# Fitting a minibinder to a Vibrio universal stress protein

The starting design is an 85-residue minibinder that lays one strand and one helix against its target, a universal stress protein from Vibrio.

Target sequence: MISSESVMYAKRSWPSHANMLCAIDPLHRGDAKSVVDKAIVSRGSKLEKTLSGKMTLVYCRYVAPYLSRYRAEILSNQKAGITDFITAQKLTRVPLLLPEGNPETALPKAVKQSQAAILIMGACKRSMSSQFWSGSTVDTLLDQPPCDLLLVNSTKD

Starting design: EERRARGARFTARKDGDTITLDVEANDGGLLTIPDLDEALADPEYLDLLKKILRAVFADDDDEELSEEEVEEILKRIKEAYEEAQ

The two are predicted to dock like this:
Amino acid sequence: MISSESVMYAKRSWPSHANMLCAIDPLHRGDAKSVVDKAIVSRGSKLEKTLSGKMTLVYCRYVAPYLSRYRAEILSNQKAGITDFITAQKLTRVPLLLPEGNPETALPKAVKQSQAAILIMGACKRSMSSQFWSGSTVDTLLDQPPCDLLLVNSTKD
Amino acid sequence: EERRARGARFTARKDGDTITLDVEANDGGLLTIPDLDEALADPEYLDLLKKILRAVFADDDDEELSEEEVEEILKRIKEAYEEAQ
Repeated sequence: MISSESVMYAKRSWPSHANMLCAIDPLHRGDAKSVVDKAIVSRGSKLEKTLSGKMTLVYCRYVAPYLSRYRAEILSNQKAGITDFITAQKLTRVPLLLPEGNPETALPKAVKQSQAAILIMGACKRSMSSQFWSGSTVDTLLDQPPCDLLLVNSTKD
Repeated sequence: EERRARGARFTARKDGDTITLDVEANDGGLLTIPDLDEALADPEYLDLLKKILRAVFADDDDEELSEEEVEEILKRIKEAYEEAQ
């Protein structure tokens, strides 16, 4: 007789302390995004202390194909802008990942690269009472989270 | 399968043989925990989860959750998992 529960399941592997990845986008338009990025970093800093882990920042650099002739200038401006944000928030000693590409694919790769136990990112609810979040990146990550996911609300009210 | 503890809303969603837990805090944030069955079976992860819950449900103006409050949330998470199976 063969038991359906005879297979040993692999134990979830955790480091001795948990790493966290904060996805920020301070160059995005609107003051609400600046507030959300500060909130993301605040949550990451609290978790870093509480979990005795390491916070890493990630900013996904994207250059649309039709802007390819300006690619070097765009990437330089993005790096300068993220550097200004990091300096203003006093985060210069926090590791920073600058992957190139669409966040939907770049964030899961950054999670693996940093061995993150939790990804912290901003997202917009459709309303304060809604159970649904807006955005293709958020939808993709909620469908297949690469690790634990903490969404910080960026609803424009 | 929504549940509430201290203003949090819990939703367990089944995807084939796996269960993902969504925990909505009263400030509008969302904590998503994939592969809940594996998570609940790992004592090291459960210690981590308790710390995550304290950090997620605390705000700048209020006290962090007490140990008893965290255990109640964890109890409700386990109940949501059992009902979602």

On the binder's fourth strand, L30 and T32 form backbone hydrogen bonds with target L151 and L149. On its second helix, Y45, L48, K51 and I52 cover a patch around target W14 and L51. Binder D27 adds a salt bridge to target R43.

Every structure and binding effect described here is computed rather than measured. Each mutant is compared with the reference, the best design up to that point.

## The paired strand and its surroundings

What does R13->F + A39->L + L48->F do?

Prediction: It ranks far worse. In the reference, binder R13 hydrogen-bonds to the backbone of target L142, A39 grazes target R12, and L48 rests on target W14, A18 and L51. The mutant cannot be placed reliably, so no contact singles out a culprit.

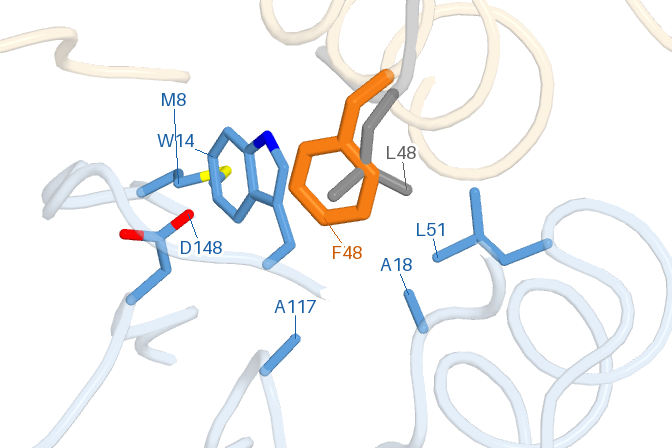
L48->F near target W14, A18 and L51, with the old side chain gray, the new one orange and target residues blue. Only one of the repeated predictions is pictured each time, with dashes for its possible hydrogen bonds; the discussion ignores those that don't recur across predictions.

How does E2->S + L31->V fare?

Prediction: Computed binding goes down sharply. Binder E2 has no lasting contact, while L31 lies against target L150. The shorter valine might fail to reach that partner, though there is no trustworthy model of the complex to check.

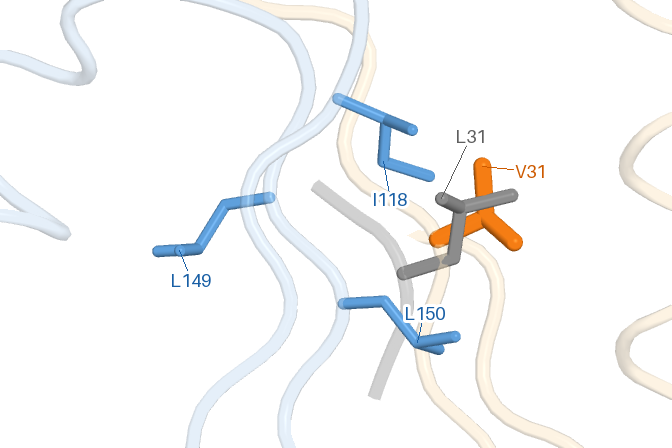
L31->V, overlaid on the reference pose, near target I118, L149 and L150.

What happens with T32->E + L48->Q + K51->V?

Prediction: The swaps are predicted to destabilize the complex greatly. Binder T32 originally touches target L142, while L48 and K51 share target L51. Charged or polar groups may be costly beside these leucines, but the mutant's placement is unresolved.

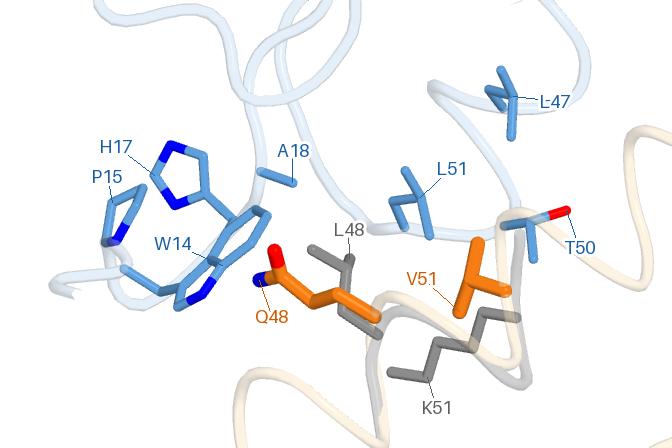
L48->Q + K51->V, overlaid on the reference pose, near target W14, A18, T50 and L51.

Does E24->D + D27->V + L30->M change the fit?

Prediction: This mutant ranks much worse. Valine cannot keep the salt bridge to target R43, and the binder shifts: M30 pairs with target L149, whereas L30 paired with L151. Binder R13, L31 and I33 lose their contacts. New bonds from binder D22 and D24 to target K125 apparently fail to compensate.

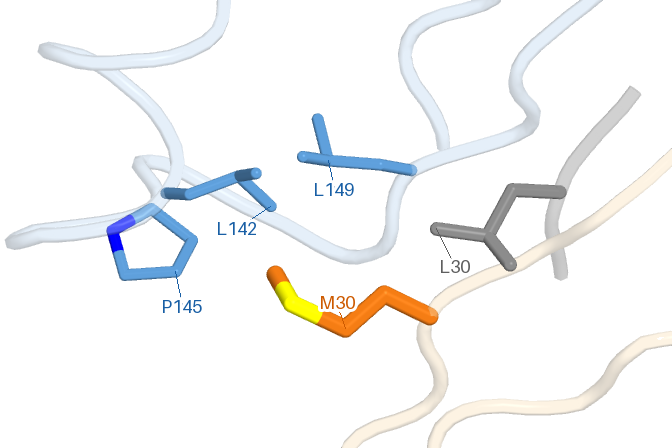
L30->M near target L142, P145 and L149, with the old binder overlaid on the new pose.

How does the strand take G29->P + L30->Q?

Prediction: Binding is predicted to weaken greatly. Binder G29 normally skims the target, while L30 nestles against target W133 and L151. No dependable pose emerges. Proline, which lacks a backbone NH, may distort the strand, and glutamine may suit that greasy surface poorly.

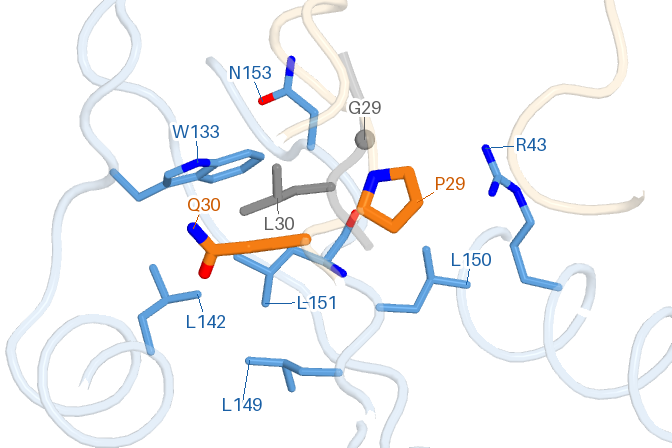
G29->P + L30->Q, overlaid on the reference pose, near target W133, L151 and N153.

What about G28->Q + D42->N?

Prediction: The pair ranks far worse. Binder G28 only brushes target K125, W133 and N153, as D42 does target R12 and W14. These faint contacts do not explain the result, and the mutant's position is uncertain.

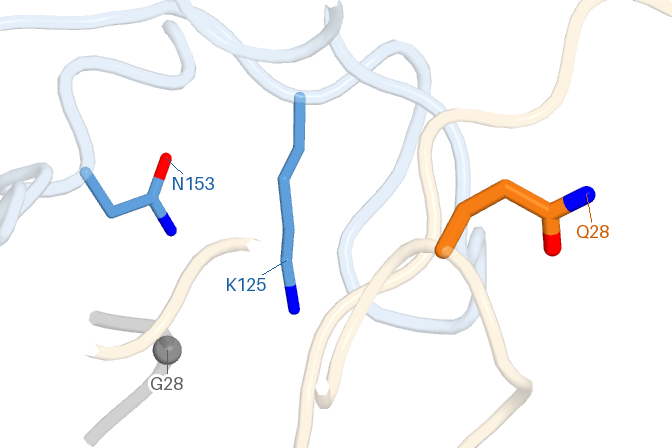
G28->Q, overlaid on the reference pose, near target K125 and N153.

## The second helix and the loops

What follows from E44->N + L48->Y?

Prediction: Computed binding goes up, and both swaps enter the reference. Binder Y48 keeps leucine's contacts with target W14, A18 and L51 and adds hydrogen bonds to target D148 and the A117 backbone. Tyrosine plausibly suits a hydrophobic patch with a polar rim. Credit may be shared, since binder N44 sits more fully against target W14 than E44 did, and binder D62 gains a salt bridge to target K46.

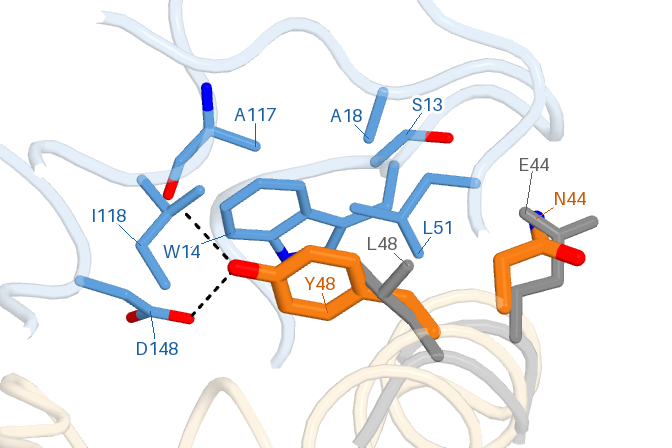
E44->N + L48->Y among target W14, A18, L51, A117 and D148.

Where does P34->Y + K51->T land?

Prediction: It ranks far worse than the new reference. Binder P34 had fitted against target P145 and C147, and K51 against target T50 and L51. The loop may need proline's compact rigidity, or threonine may be too short, but no reliable structure settles the matter.

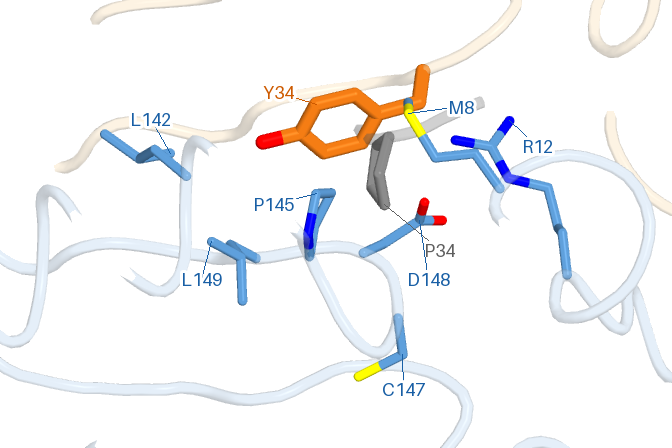
P34->Y near target P145, C147 and D148.

What is the effect of L30->R + A39->L + Y45->T?

Prediction: Computed binding falls steeply. The swaps remove binder L30 from target W133, L142 and L151, along with the binder tyrosine that touches target W14 and hydrogen-bonds to D148. Either loss could matter more than the change at peripheral A39, although the mutant has no convincing placement.

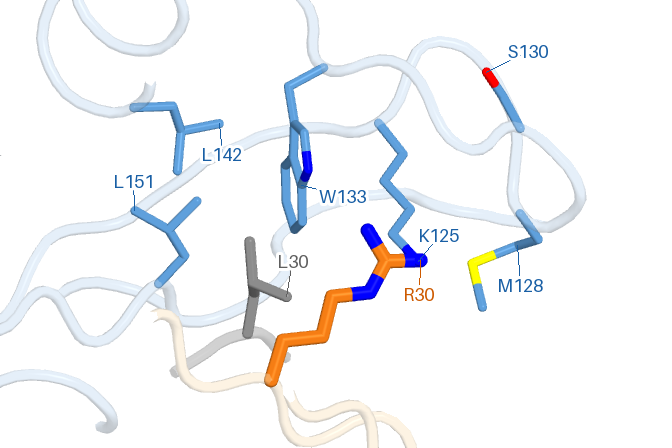
L30->R, overlaid on the reference pose, near target W133, L142 and L151.

How does G28->L + I33->E + D62->N compare?

Prediction: It is predicted to destabilize the complex severely. Binder I33 had leaned on target D148, where glutamate could be repelled, and N62 cannot retain the salt bridge to target K46. Leucine might also crowd the space at binder G28. Without a credible pose, these remain guesses.

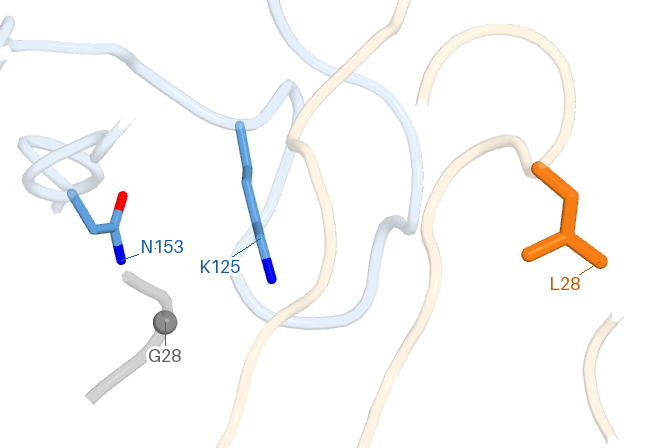
G28->L, overlaid on the reference pose, near target K125 and N153.

## The strand between target L142 and R43

What comes of L30->S + T32->Q + D35->L?

Prediction: The mutant ranks worse. Both backbone bonds of the strand survive, and binder Q32 extends its packing to target L149 and L151. However, S30 keeps only target W133 among leucine's packing partners, and binder R13 loses its hydrogen bond. L35 finds no stable partner. Strand pairing seems to benefit from hydrophobic cover.

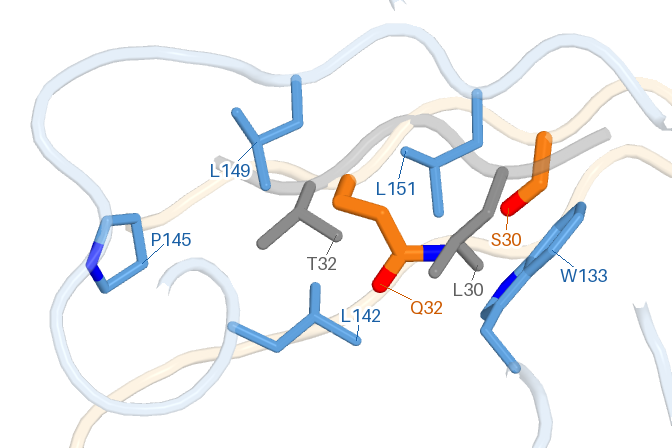
L30->S + T32->Q near target W133, L142, L149 and L151.

And G29->S + T32->V?

Prediction: These swaps are predicted to strengthen binding, and both carry forward. Binder S29 gains a hydrogen bond to target R43. V32 preserves the strand pairing and touches target L149 as well as L142. Valine has a methyl in place of threonine's hydroxyl, which probably suits those leucines. Some contacts go, including binder R13's hydrogen bond, which therefore looks dispensable.

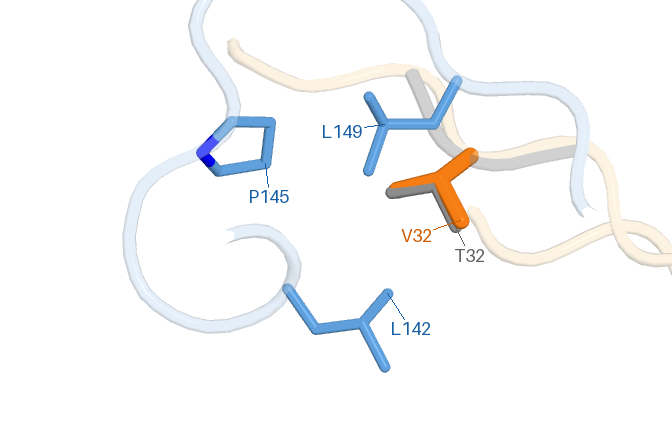
T32->V near target L142, P145 and L149.

What does D27->Q + S29->E + K51->M bring?

Prediction: Computed binding goes down. The salt bridge to target R43 moves from binder position 27 to 29, leaving Q27 in only glancing contact, while M51 retains lysine's packing against target T50 and L51. One glutamate may serve R43 less well than aspartate and serine together.

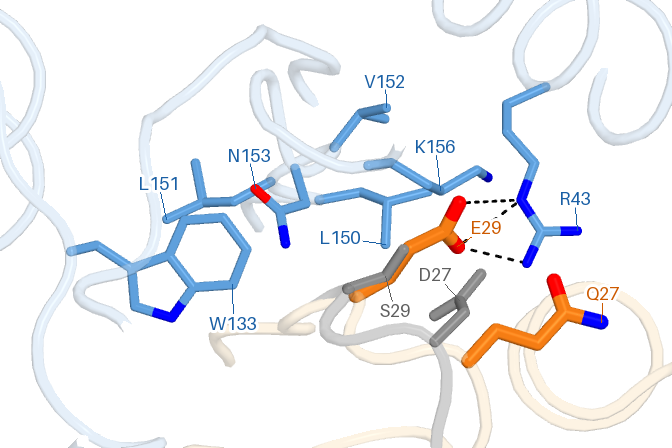
D27->Q + S29->E near target R43, W133 and N153.

## The helices and the charged rim

How does the complex respond to E38->R + V56->E + D61->P?

Prediction: The mutant ranks better and becomes the reference. Where binder V56 hardly reached target L150, E56 forms a salt bridge with target R43 and lies against L47. Binder R38 trades contact with target A10 for packing on W14 and a hydrogen bond to the R12 backbone, despite the nearby like charge. Binder P61 adds a backbone hydrogen bond with target K46, and binder D27 and S29 now bond to target N153. Charge pairing at R43 plausibly helps, but no swap is isolated.

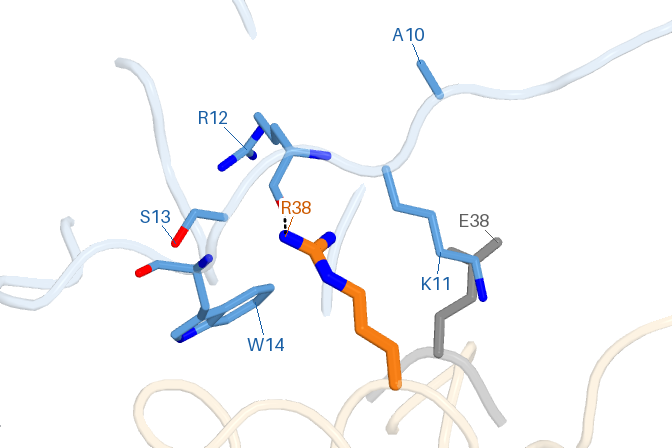
E38->R near target A10, R12 and W14.

What happens with E24->A + E63->D?

Prediction: Computed binding is essentially unchanged, and the reference stays. Binder A24 gives up a salt bridge to target K125, and S29 loses its bond to target N153. Binder D63, like the glutamate before it, only grazes target K46. The lost bonds seem to contribute little.

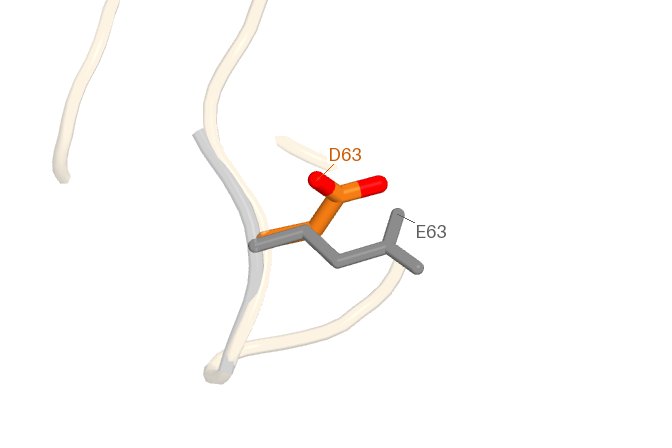
E63->D, with no target residue close enough to draw.

How does Y48->M + A55->L + E56->R fare?

Prediction: It is predicted to weaken binding. Binder M48 still covers target W14, A18 and L51 but loses the hydrogen bond to D148. Binder R56 lies against target L150, without the salt bridge to R43. New packing of binder L55 on target K46, L47 and T50 apparently does not repay these polar losses.

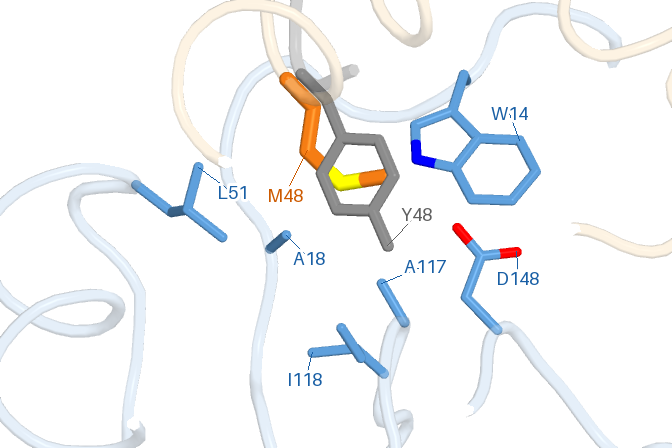
Y48->M among target W14, A18, L51 and D148.

## The whole interface

The best design carries G29->S + T32->V + E38->R + E44->N + L48->Y + V56->E + D61->P. It ranks far better than the start, and its interface is predicted with confidence.

Final design: EERRARGARFTARKDGDTITLDVEANDGSLLVIPDLDRALADPNYLDYLKKILRAEFADDPDEELSEEEVEEILKRIKEAYEEAQ

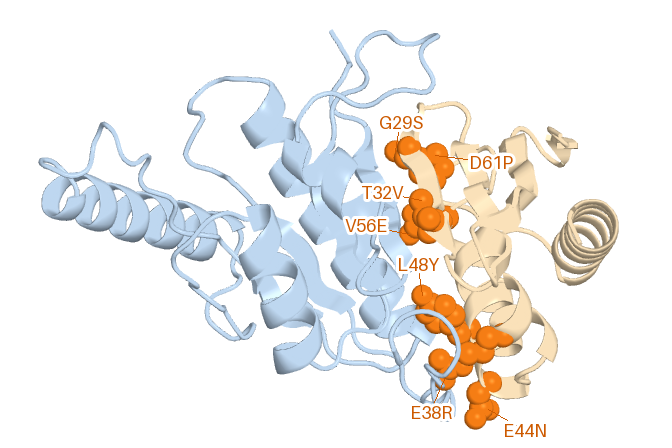
The final complex, with the target pale blue, the binder pale orange and side chains that differ from the start as orange spheres.

Because every mutant combines swaps, the preferences of individual positions are inferences. The predictions favor a strand paired with target L149 and L151, with hydrophobic side chains at binder positions 30 and 32, here leucine and valine. On the second helix, they favor tyrosines at 45 and 48, which both pack against target W14 and hydrogen-bond to D148. Around target R43, they favor acids at binder positions 27 and 56 and a small polar serine at 29.

The salt bridge to target K125 appears optional. The predictions lean against replacing binder L30, P34 or K51, adding bulk at G28, putting proline at 29 or glutamate at 32 or 33, and reversing the charge at 56.